# Mutating a minibinder against a phage integrase SAM-like domain

The surface covered by this binder was a mostly helical face of a bacterial phage integrase SAM-like domain-containing protein, where hydrophobic side chains mingled with polar and charged ones.

Target sequence: MRVPFSAPEGGSILAAYDRLIQENRTPTCFAVKQLLGSASSSRMVLAEFGKYCEKRQQEVGTRITQLTANKYHRLLRYMTEYIRDIYHKEDLPLETIDYAYVDGLNTYMQTAYNCHNNGAVNLLCCLKNFILYAIRNEWIEKIVIFVM

Starting binder, 73 residues: SLSLIRSLSLAAQALFYIFLLWRQAKANGEDDDFDIDADDDDAGAFYSDEGFARMYEGTDDAEPVAELLAELA

This is the structural model for those sequences.
């Protein structure tokens, strides 16, 4: 079943299609839908992790200790500086969190802040909890690669 | 291997790499006072090979995750 081309809907789909072609990306139904949805609800790493830190802070005394909450706030500070120093941005889309992001963050924390390996891993476990939280909220999708 | 890690979905790459770093730190005889969060949804599953594999059962990442865990054995 093909989507009919109406003036408002057809225009938005064609614009998304053209953008994907200009970006040398395959214009699948999923990619077009993501562009149309993303225009109204992009989520950013530091913005969302900051909210997550406040959520964890509210859980002190019932789920976690204050020391654990302090780790989340420290990781927020470290990621803010990492993203500025390494990516030259104020924030990044959630989809940027991959192997290279984590590897770079681990190296950055151990060199810029003299974190011992054990201390850096402790903070990365906080990041792991955030990633799982984002997956549960469907902010990050498990993406099937359409081009092999 | 790195190429097998890169075959995972982006979030799975991040989670597996964090798992790998944690596993290495624990194996190095570092102090076992890692503060594992009391978040009951995820903490136990993430911190074992079997639990990590179970997290990806039924997903497209299940097979590469199983192969990566086998490489660690």
């Amino acid at each position: 079943m093909r989507v009919p081309f109406s003036a408002p809907e057809g225009g938005s789909i064609l614009a998304a299609y053209d953008r994907l072609i200009q970006e040398n990306r395959t214009p699948t139904c999923f990619a077009v839908k993501q562009l149309l949805g993303s225009a109204s609800s992009s989520r950013m790493v530091l913005a969302e992790f900051g909210k997550y830190c406040e959520k964890r802070q509210q859980e002190v005394g019932t789920r976690i200790t204050q020391l654990t909450a302090n780790k989340y706030h420290r990781l927020l500070r470290y990621m803010t500086e990492y993203i500025r120093d390494i990516y030259h941005k104020e924030d990044l889309p959630l989809e940027t969190i991959d192997y290279a992001y984590v590897d770079g963050l681990n190296t950055y924390m151990q060199t810029a802040y003299n974190c011992h390996n054990n201390g850096a891993v402790n903070l990365l476990c906080c990041l792991k909890n955030f990633i799982l939280y984002a997956i549960r909220n469907e902010w990050i999708e498990k993406i099937v690669i359409f081009v092999m | 291997s790195l190429s097998l890690i890169r075959s995972l979905s982006l979030a799975a790459q991040a989670l597996f790499y964090i798992f790998l770093l944690w596993r290495q730190a624990k194996a190095n005889g570092e102090d076992d006072d890692f503060d594992i969060d009391a978040d009951d949804d995820d903490a136990g599953a993430f911190y074992s090979d079997e639990g990590f594999a179970r997290m990806y059962e039924g997903t497209d990442d299940a097979e590469p995750v199983a192969e990566l865990l086998a490489e660690l054995a």

The binder's second helix lay across target residues Tyr99, Val102, Leu124 and Leu132, while a long acidic loop reached toward the target's Arg56 and Arg136. Each variant was made from the best design so far, called the template, and compared with it. All structures and effects on binding came from a prediction model's assessment of the interface, and none was measured.

## Variant 1: F46H

F46H made the design much less likely to bind, by the model. Phe46, in the binder's long loop, had rested against target Lys128, whereas histidine kept no lasting contact. A lysine has a hydrocarbon stem beneath its charged tip, and the smaller, more polar ring probably covered it poorly.

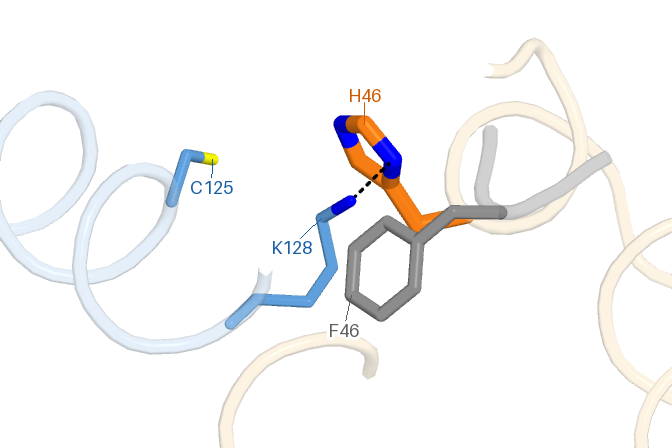
F46H beside target Cys125 and Lys128, with the old side chain in gray, the new one in orange and target residues in blue. In every panel, a dashed line is a polar contact in that particular model; the text follows the consensus of the predictions, so the two can differ.

## Variant 2: L21M

Predicted affinity was essentially unchanged by L21M. On the second helix, Leu21 had leaned on target Asn106, while methionine only grazed Asn106, Val121 and Leu124. Binder Tyr17 picked up a hydrogen bond to Asn106, perhaps offsetting the looser fit. The template kept leucine.

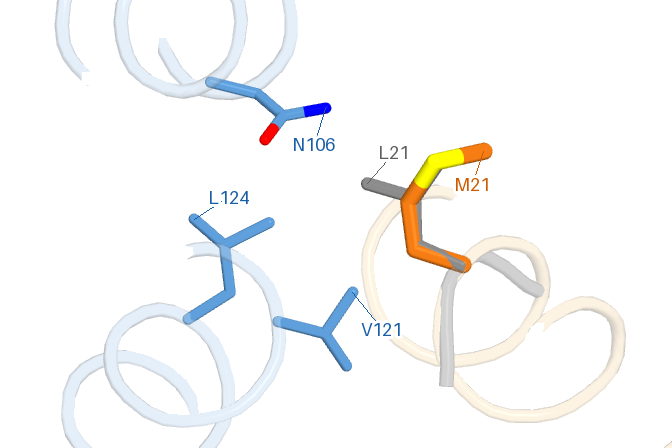
L21M with target Asn106, Val121 and Leu124.

## Variant 3: D35E

D35E scored about level with the template and was not kept. Loop residue Asp35 had hydrogen-bonded to target Thr68, and the longer glutamate found no regular partner. That bond apparently contributed little.

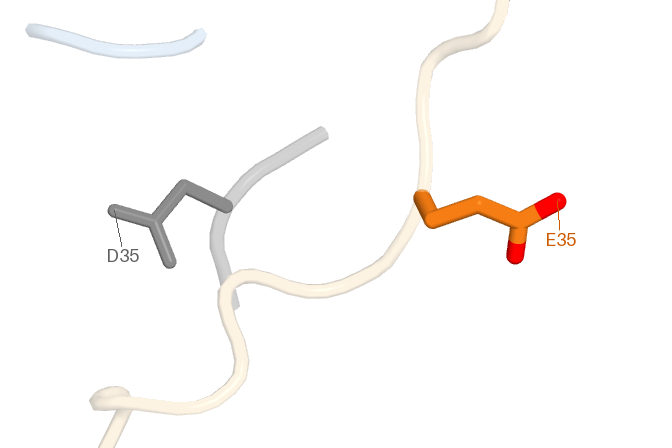
D35E, with the old binder laid onto the new pose and no target residue near enough to draw.

## Variant 4: F46P, Y47F and Y56F

Together, F46P, Y47F and Y56F decreased predicted affinity. Proline gave up the loop's Phe46 contact with target Lys128. Next door, Phe47 still lay against target Cys125 and Lys128, but without tyrosine's hydroxyl it lost the hydrogen bond to the lysine. Position 56, on the third helix, had no consistent target contact either way. The losses around Lys128 were a plausible cause, though no single mutation could be blamed.

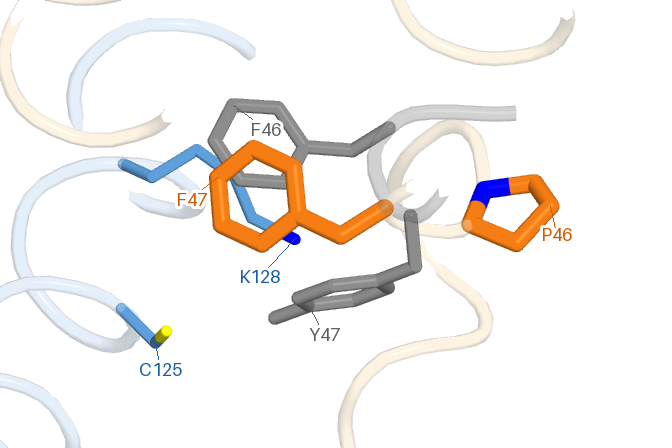
Y47F and F46P with target Cys125 and Lys128.

## Variant 5: Y17K

With Y17K, predicted affinity increased, and this variant became the template. Tyr17, on the second helix, had contacted target Tyr99, Val102 and Asp103, hydrogen-bonding to the last. Lysine preserved those contacts and turned the hydrogen bond into a salt bridge. Its long stem and positive tip seemed well matched to a hydrophobic patch ending in an acid.

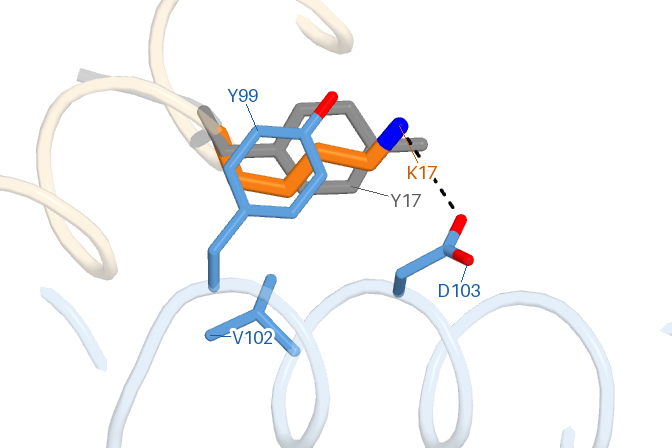
Y17K with target Tyr99, Val102 and Asp103.

## Variant 6: M55V

M55V was far inferior by the score. Met55, on the third helix, had only brushed target Leu132 and Ile145, and valine brushed Leu132 alone. A salt bridge between binder Asp42 and target Lys128 also disappeared. Such light contacts at position 55 did not explain so large a drop, although a short, branched side chain may have unsettled the binder's own helix.

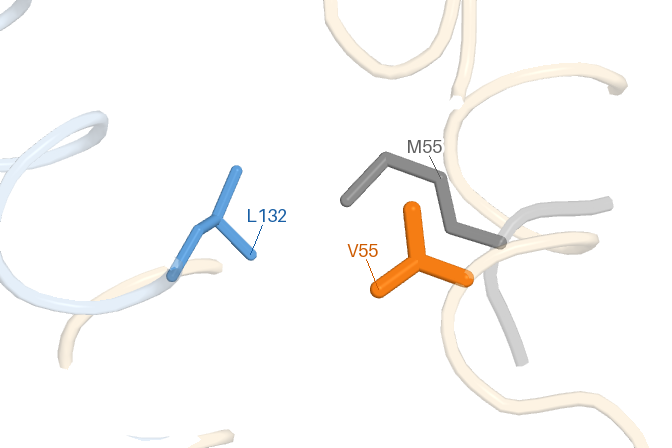
M55V with target Leu132.

## Variant 7: D41E

The D41E variant was more likely to bind, by the model, and was carried forward. Asp41, in the acidic loop, had formed a salt bridge with target Arg63. Glutamate paired with target Arg136 instead, hydrogen-bonded to Tyr52, made backbone hydrogen bonds with Asn129 and Arg136, and nestled against Asn129, Leu132 and Tyr133.

Binder Asp40 also gained a hydrogen bond to Asn129, and Asp42 met Leu132. The charge was unchanged, so the extra methylene probably supplied the reach needed to seat the loop at this site.

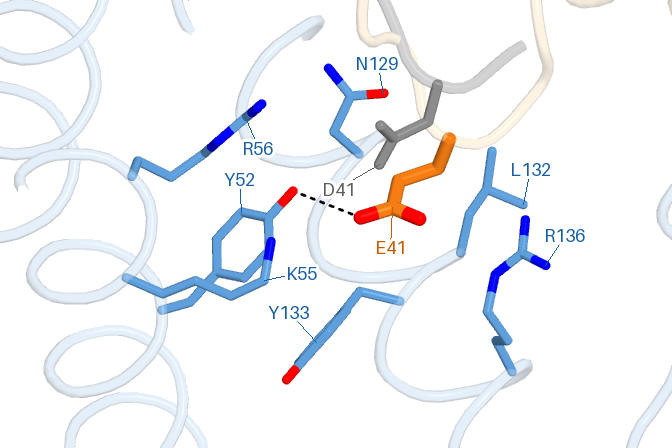
D41E among target residues including Tyr52, Asn129, Leu132, Tyr133 and Arg136.

## Variant 8: L10P

L10P made no clear difference to predicted affinity and was set aside. Proline touched target Asp98 as leucine had, and binder Gln13 added contacts with Asp98 and the backbone of Tyr99. Proline often disrupts helices, but its place near the start of the second helix may have made it tolerable.

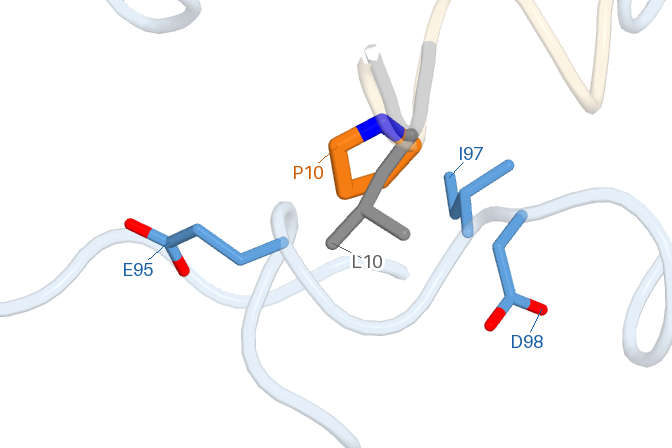
L10P with target Glu95, Ile97 and Asp98.

## Variant 9: D35K

Reversing a charge with D35K left the design about as likely to bind, by the model. In this template, Asp35 had a hydrogen bond to target Thr68, a salt bridge with Lys71 and a backbone hydrogen bond with Asn122. Lysine retained none of them and was not adopted. As with variant 3, the polar contacts of this loop position appeared dispensable.

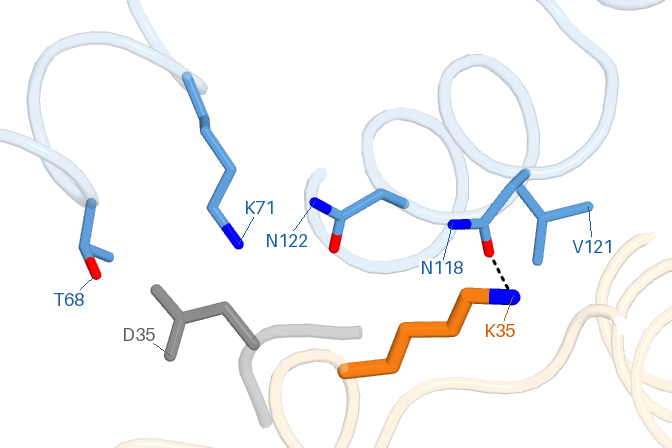
D35K with nearby target residues, including Thr68, Lys71 and Asn122.

## Variant 10: Y47V

Y47V decreased predicted affinity sharply. Tyr47 had covered target Cys125 and Lys128 and hydrogen-bonded to the lysine, while valine held on to neither. Binder Glu41 also lost its links to target Tyr52 and Asn129, although Asp42 gained a salt bridge with Arg136. The tyrosine may therefore have both gripped the target and steadied the rest of the loop.

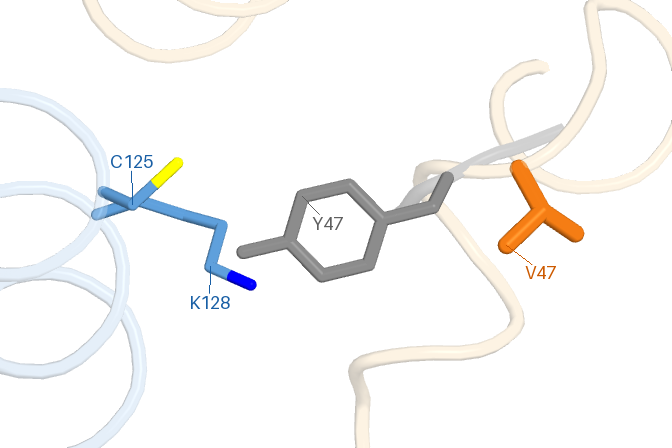
Y47V with target Cys125 and Lys128.

## Variant 11: K17E

By the score, K17E was inferior to the template. Glutamate still lay against target Tyr99, Val102 and Asp103, but it put a negative charge beside Asp103 where lysine had formed a salt bridge. Some contacts with target residues 143 to 145 shifted too. Read alongside variant 5, this suggested that the charge at binder position 17 mattered.

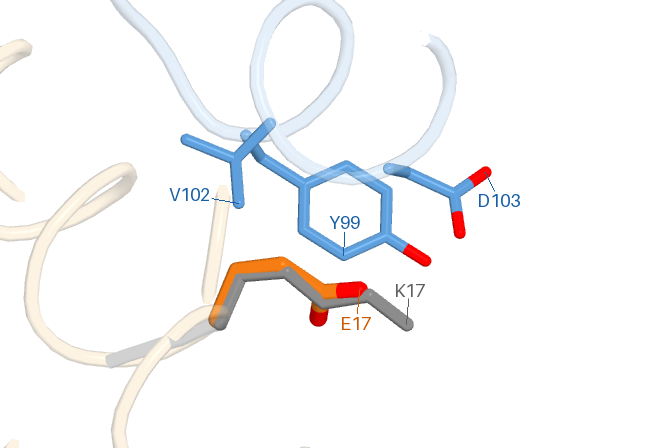
K17E with target Tyr99, Val102 and Asp103.

## Variant 12: A25L, D33E and Y56F

The combination of A25L, D33E and Y56F was superior by the score, and all three entered the template. On the second helix, Ala25 had scarcely reached target Asn117 and Val121, whereas leucine settled against both and against Asn118. In the loop, Glu33 gave up the aspartate's hydrogen bonds with target Asn118 and Asn122, and on the third helix Phe56 lost the tyrosine's contact with target Val144.

Elsewhere, binder Phe34 gained target Cys125, while binder Trp22 left Val121. Leucine filling spare room was a reasonable explanation for the gain, but no variant tested it alone.

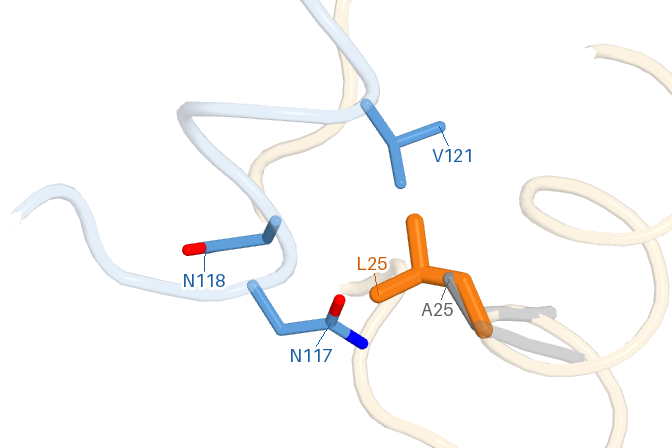
A25L with target Asn117, Asn118 and Val121.

## Variant 13: L10M

L10M neither raised nor lowered predicted affinity appreciably, so leucine stayed. Leu10 had touched target Glu95 and Asp98, and methionine kept only Glu95. Like proline before it, methionine suggested that this end of the second helix needed no precise fit.

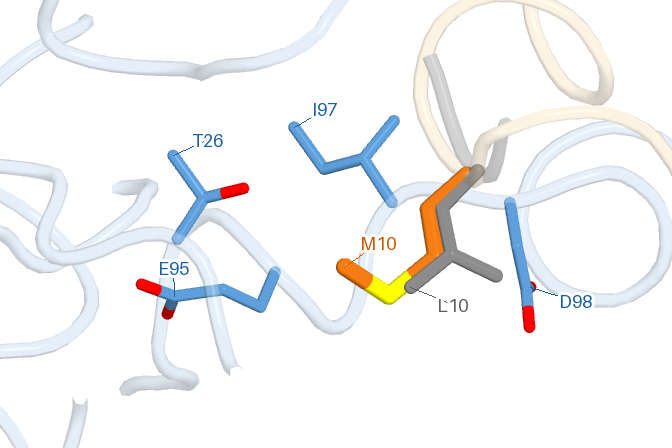
L10M with target Thr26, Glu95, Ile97 and Asp98.

## Variant 14: F46Y

The model rated F46Y less likely to bind. Tyrosine rested on target Lys128 just as phenylalanine had, so the direct contact did not explain the decline. However, binder Asp39 lost its salt bridge with target Arg63, and Glu41 lost hydrogen bonds with Tyr52 and Asn129. The added hydroxyl may have displaced the loop, which would fit a preference for a wholly nonpolar ring at position 46.

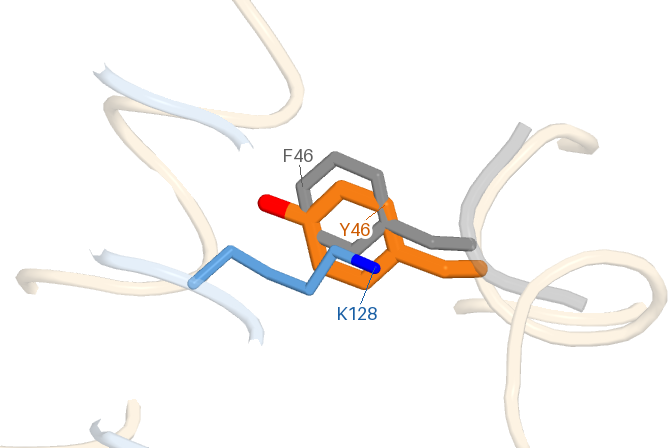
F46Y with target Lys128.

## Variant 15: L15W

Predicted affinity decreased with L15W. Leu15, on the second helix, had fitted against target Lys128, Ile131 and Leu132. Tryptophan kept these, reached Ile135 and Ile145, and hydrogen-bonded to the Lys128 backbone. Yet binder Ile18 lost touch with target Leu127, and Asp39 loosened its contact with Arg63. The bulky ring may have propped the helix away from the surface, a reminder that a side chain can touch more while the whole design fits less well.

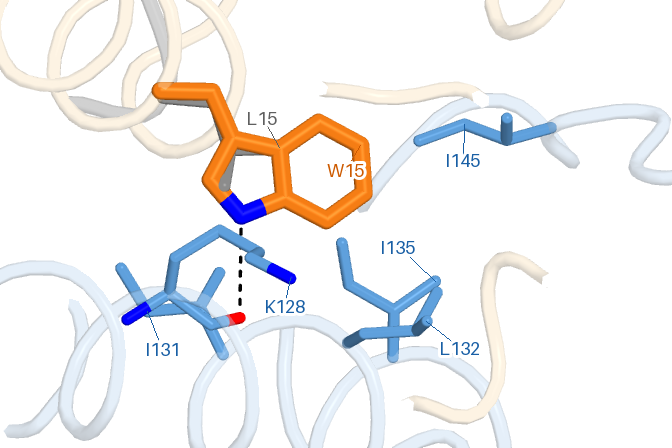
L15W with target Lys128, Ile131, Leu132, Ile135 and Ile145.

## Variant 16: I18M, L20V and L21S

Combining I18M, L20V and L21S made binding far less likely, by the model. All three lay on the second helix, where Ile18 had sat among target Val102, Leu124, Leu127 and Lys128, Leu20 had skimmed Tyr99, and Leu21 had met Asn106. The mutant could not be placed reliably on the target, so its contacts were unknown. Reshaping a central hydrophobic residue while shrinking its neighbors may have undermined the helix's fit, but the individual effects were inseparable.

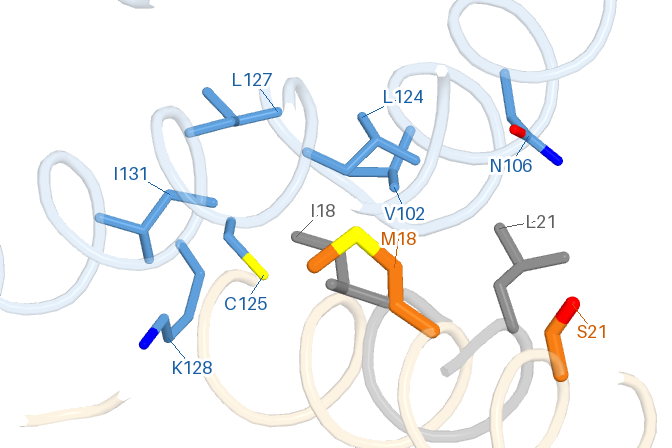
I18M and L21S with target residues including Val102, Asn106, Leu124, Leu127 and Lys128.

## Variant 17: E67R

For E67R, predicted affinity held roughly steady, and the template was retained. Neither glutamate nor arginine at this position on the fourth helix made a persistent target contact, which probably explained why the charge reversal mattered so little.

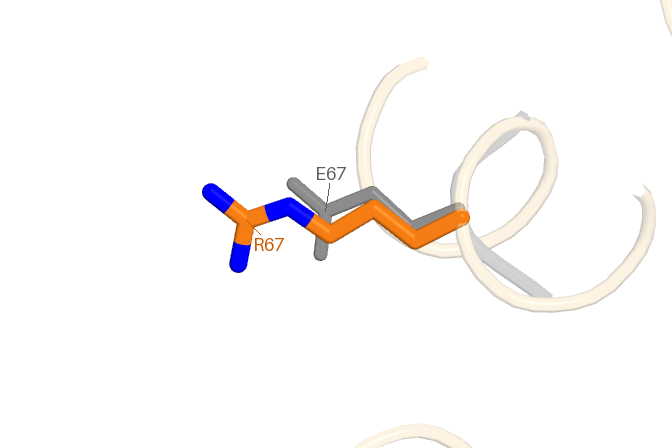
E67R, with no target residue close enough to be shown.

## Variant 18: F34I

F34I was on a par with the template by the score and was not carried forward. Loop residue Phe34 had lain over target Val121, Asn122 and Cys125, and isoleucine traded Cys125 for Asn118. Binder Glu33 and Asp35 gained backbone hydrogen bonds with Asn122, while Glu30 lost its bond to target Asn117. This patch seemed to accept an aliphatic side chain as readily as a ring.

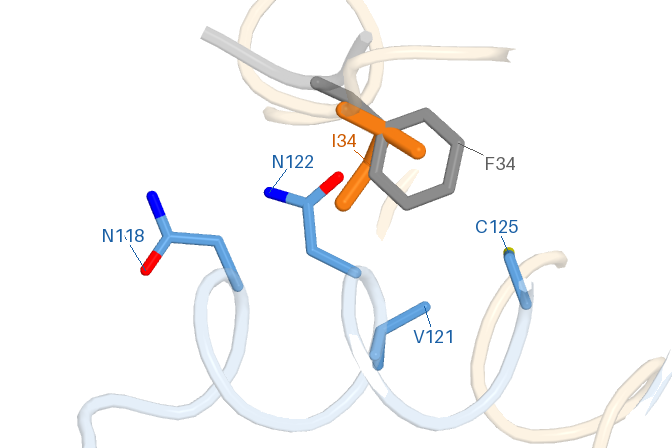
F34I with target Asn118, Val121, Asn122 and Cys125.

## Variant 19: L10P, F34I and D42A

Made together, L10P, F34I and D42A left predicted affinity about where it was, and the template stood. Pro10 only skimmed the target around Glu95 and Asp98, while Ile34 matched the phenylalanine's contacts. In the acidic loop, Ala42 lost the aspartate's salt bridge with target Lys128 and most of its contact with Leu132. That bridge appeared dispensable, at least alongside the other two mutations.

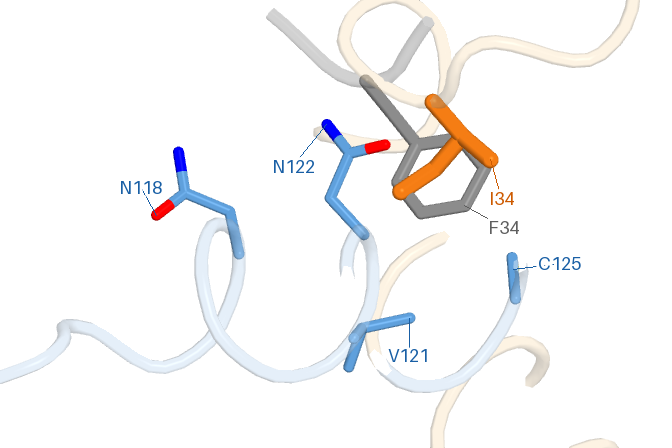
F34I in the triple mutant, with target Asn118, Val121, Asn122 and Cys125.

## The best design

Variant 12 was the best overall, carrying Y17K, A25L, D33E, D41E and Y56F. Its predicted affinity was far higher than that of the starting binder, and its interface was modelled with confidence.

Final sequence: SLSLIRSLSLAAQALFKIFLLWRQLKANGEDDEFDIDADDEDAGAFYSDEGFARMFEGTDDAEPVAELLAELA

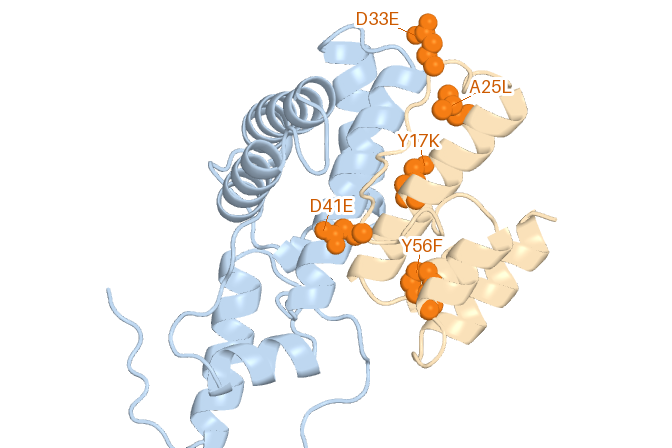
The whole final complex, with the target in pale blue, the binder in pale orange and side chains that differ from the start as orange spheres.

## What this target wants from a binder

Along the binder's second helix, the predictions favored medium-sized hydrophobic side chains: Leu15 against target Ile131 and Leu132, and Ile18 against Val102, Leu124 and Leu127. They favored lysine at position 17, where it could pair with target Asp103. Leu25 near target Val121 was also part of the best design, though it was tested only in combination.

In the binder's loop, they favored glutamate at position 41, reaching target Tyr52 and Arg136, and the aromatic pair Phe46 and Tyr47 against target Lys128. Methionine was strongly preferred to valine at binder position 55, for reasons the contacts left unclear. Binder positions 10, 34, 35 and 67 tolerated the single mutations tried, as did position 21 with methionine.

The predictions argued against an acid at binder position 17, tryptophan at 15, a more polar ring at 46, valine at 47, and the combined reshaping of positions 18, 20 and 21.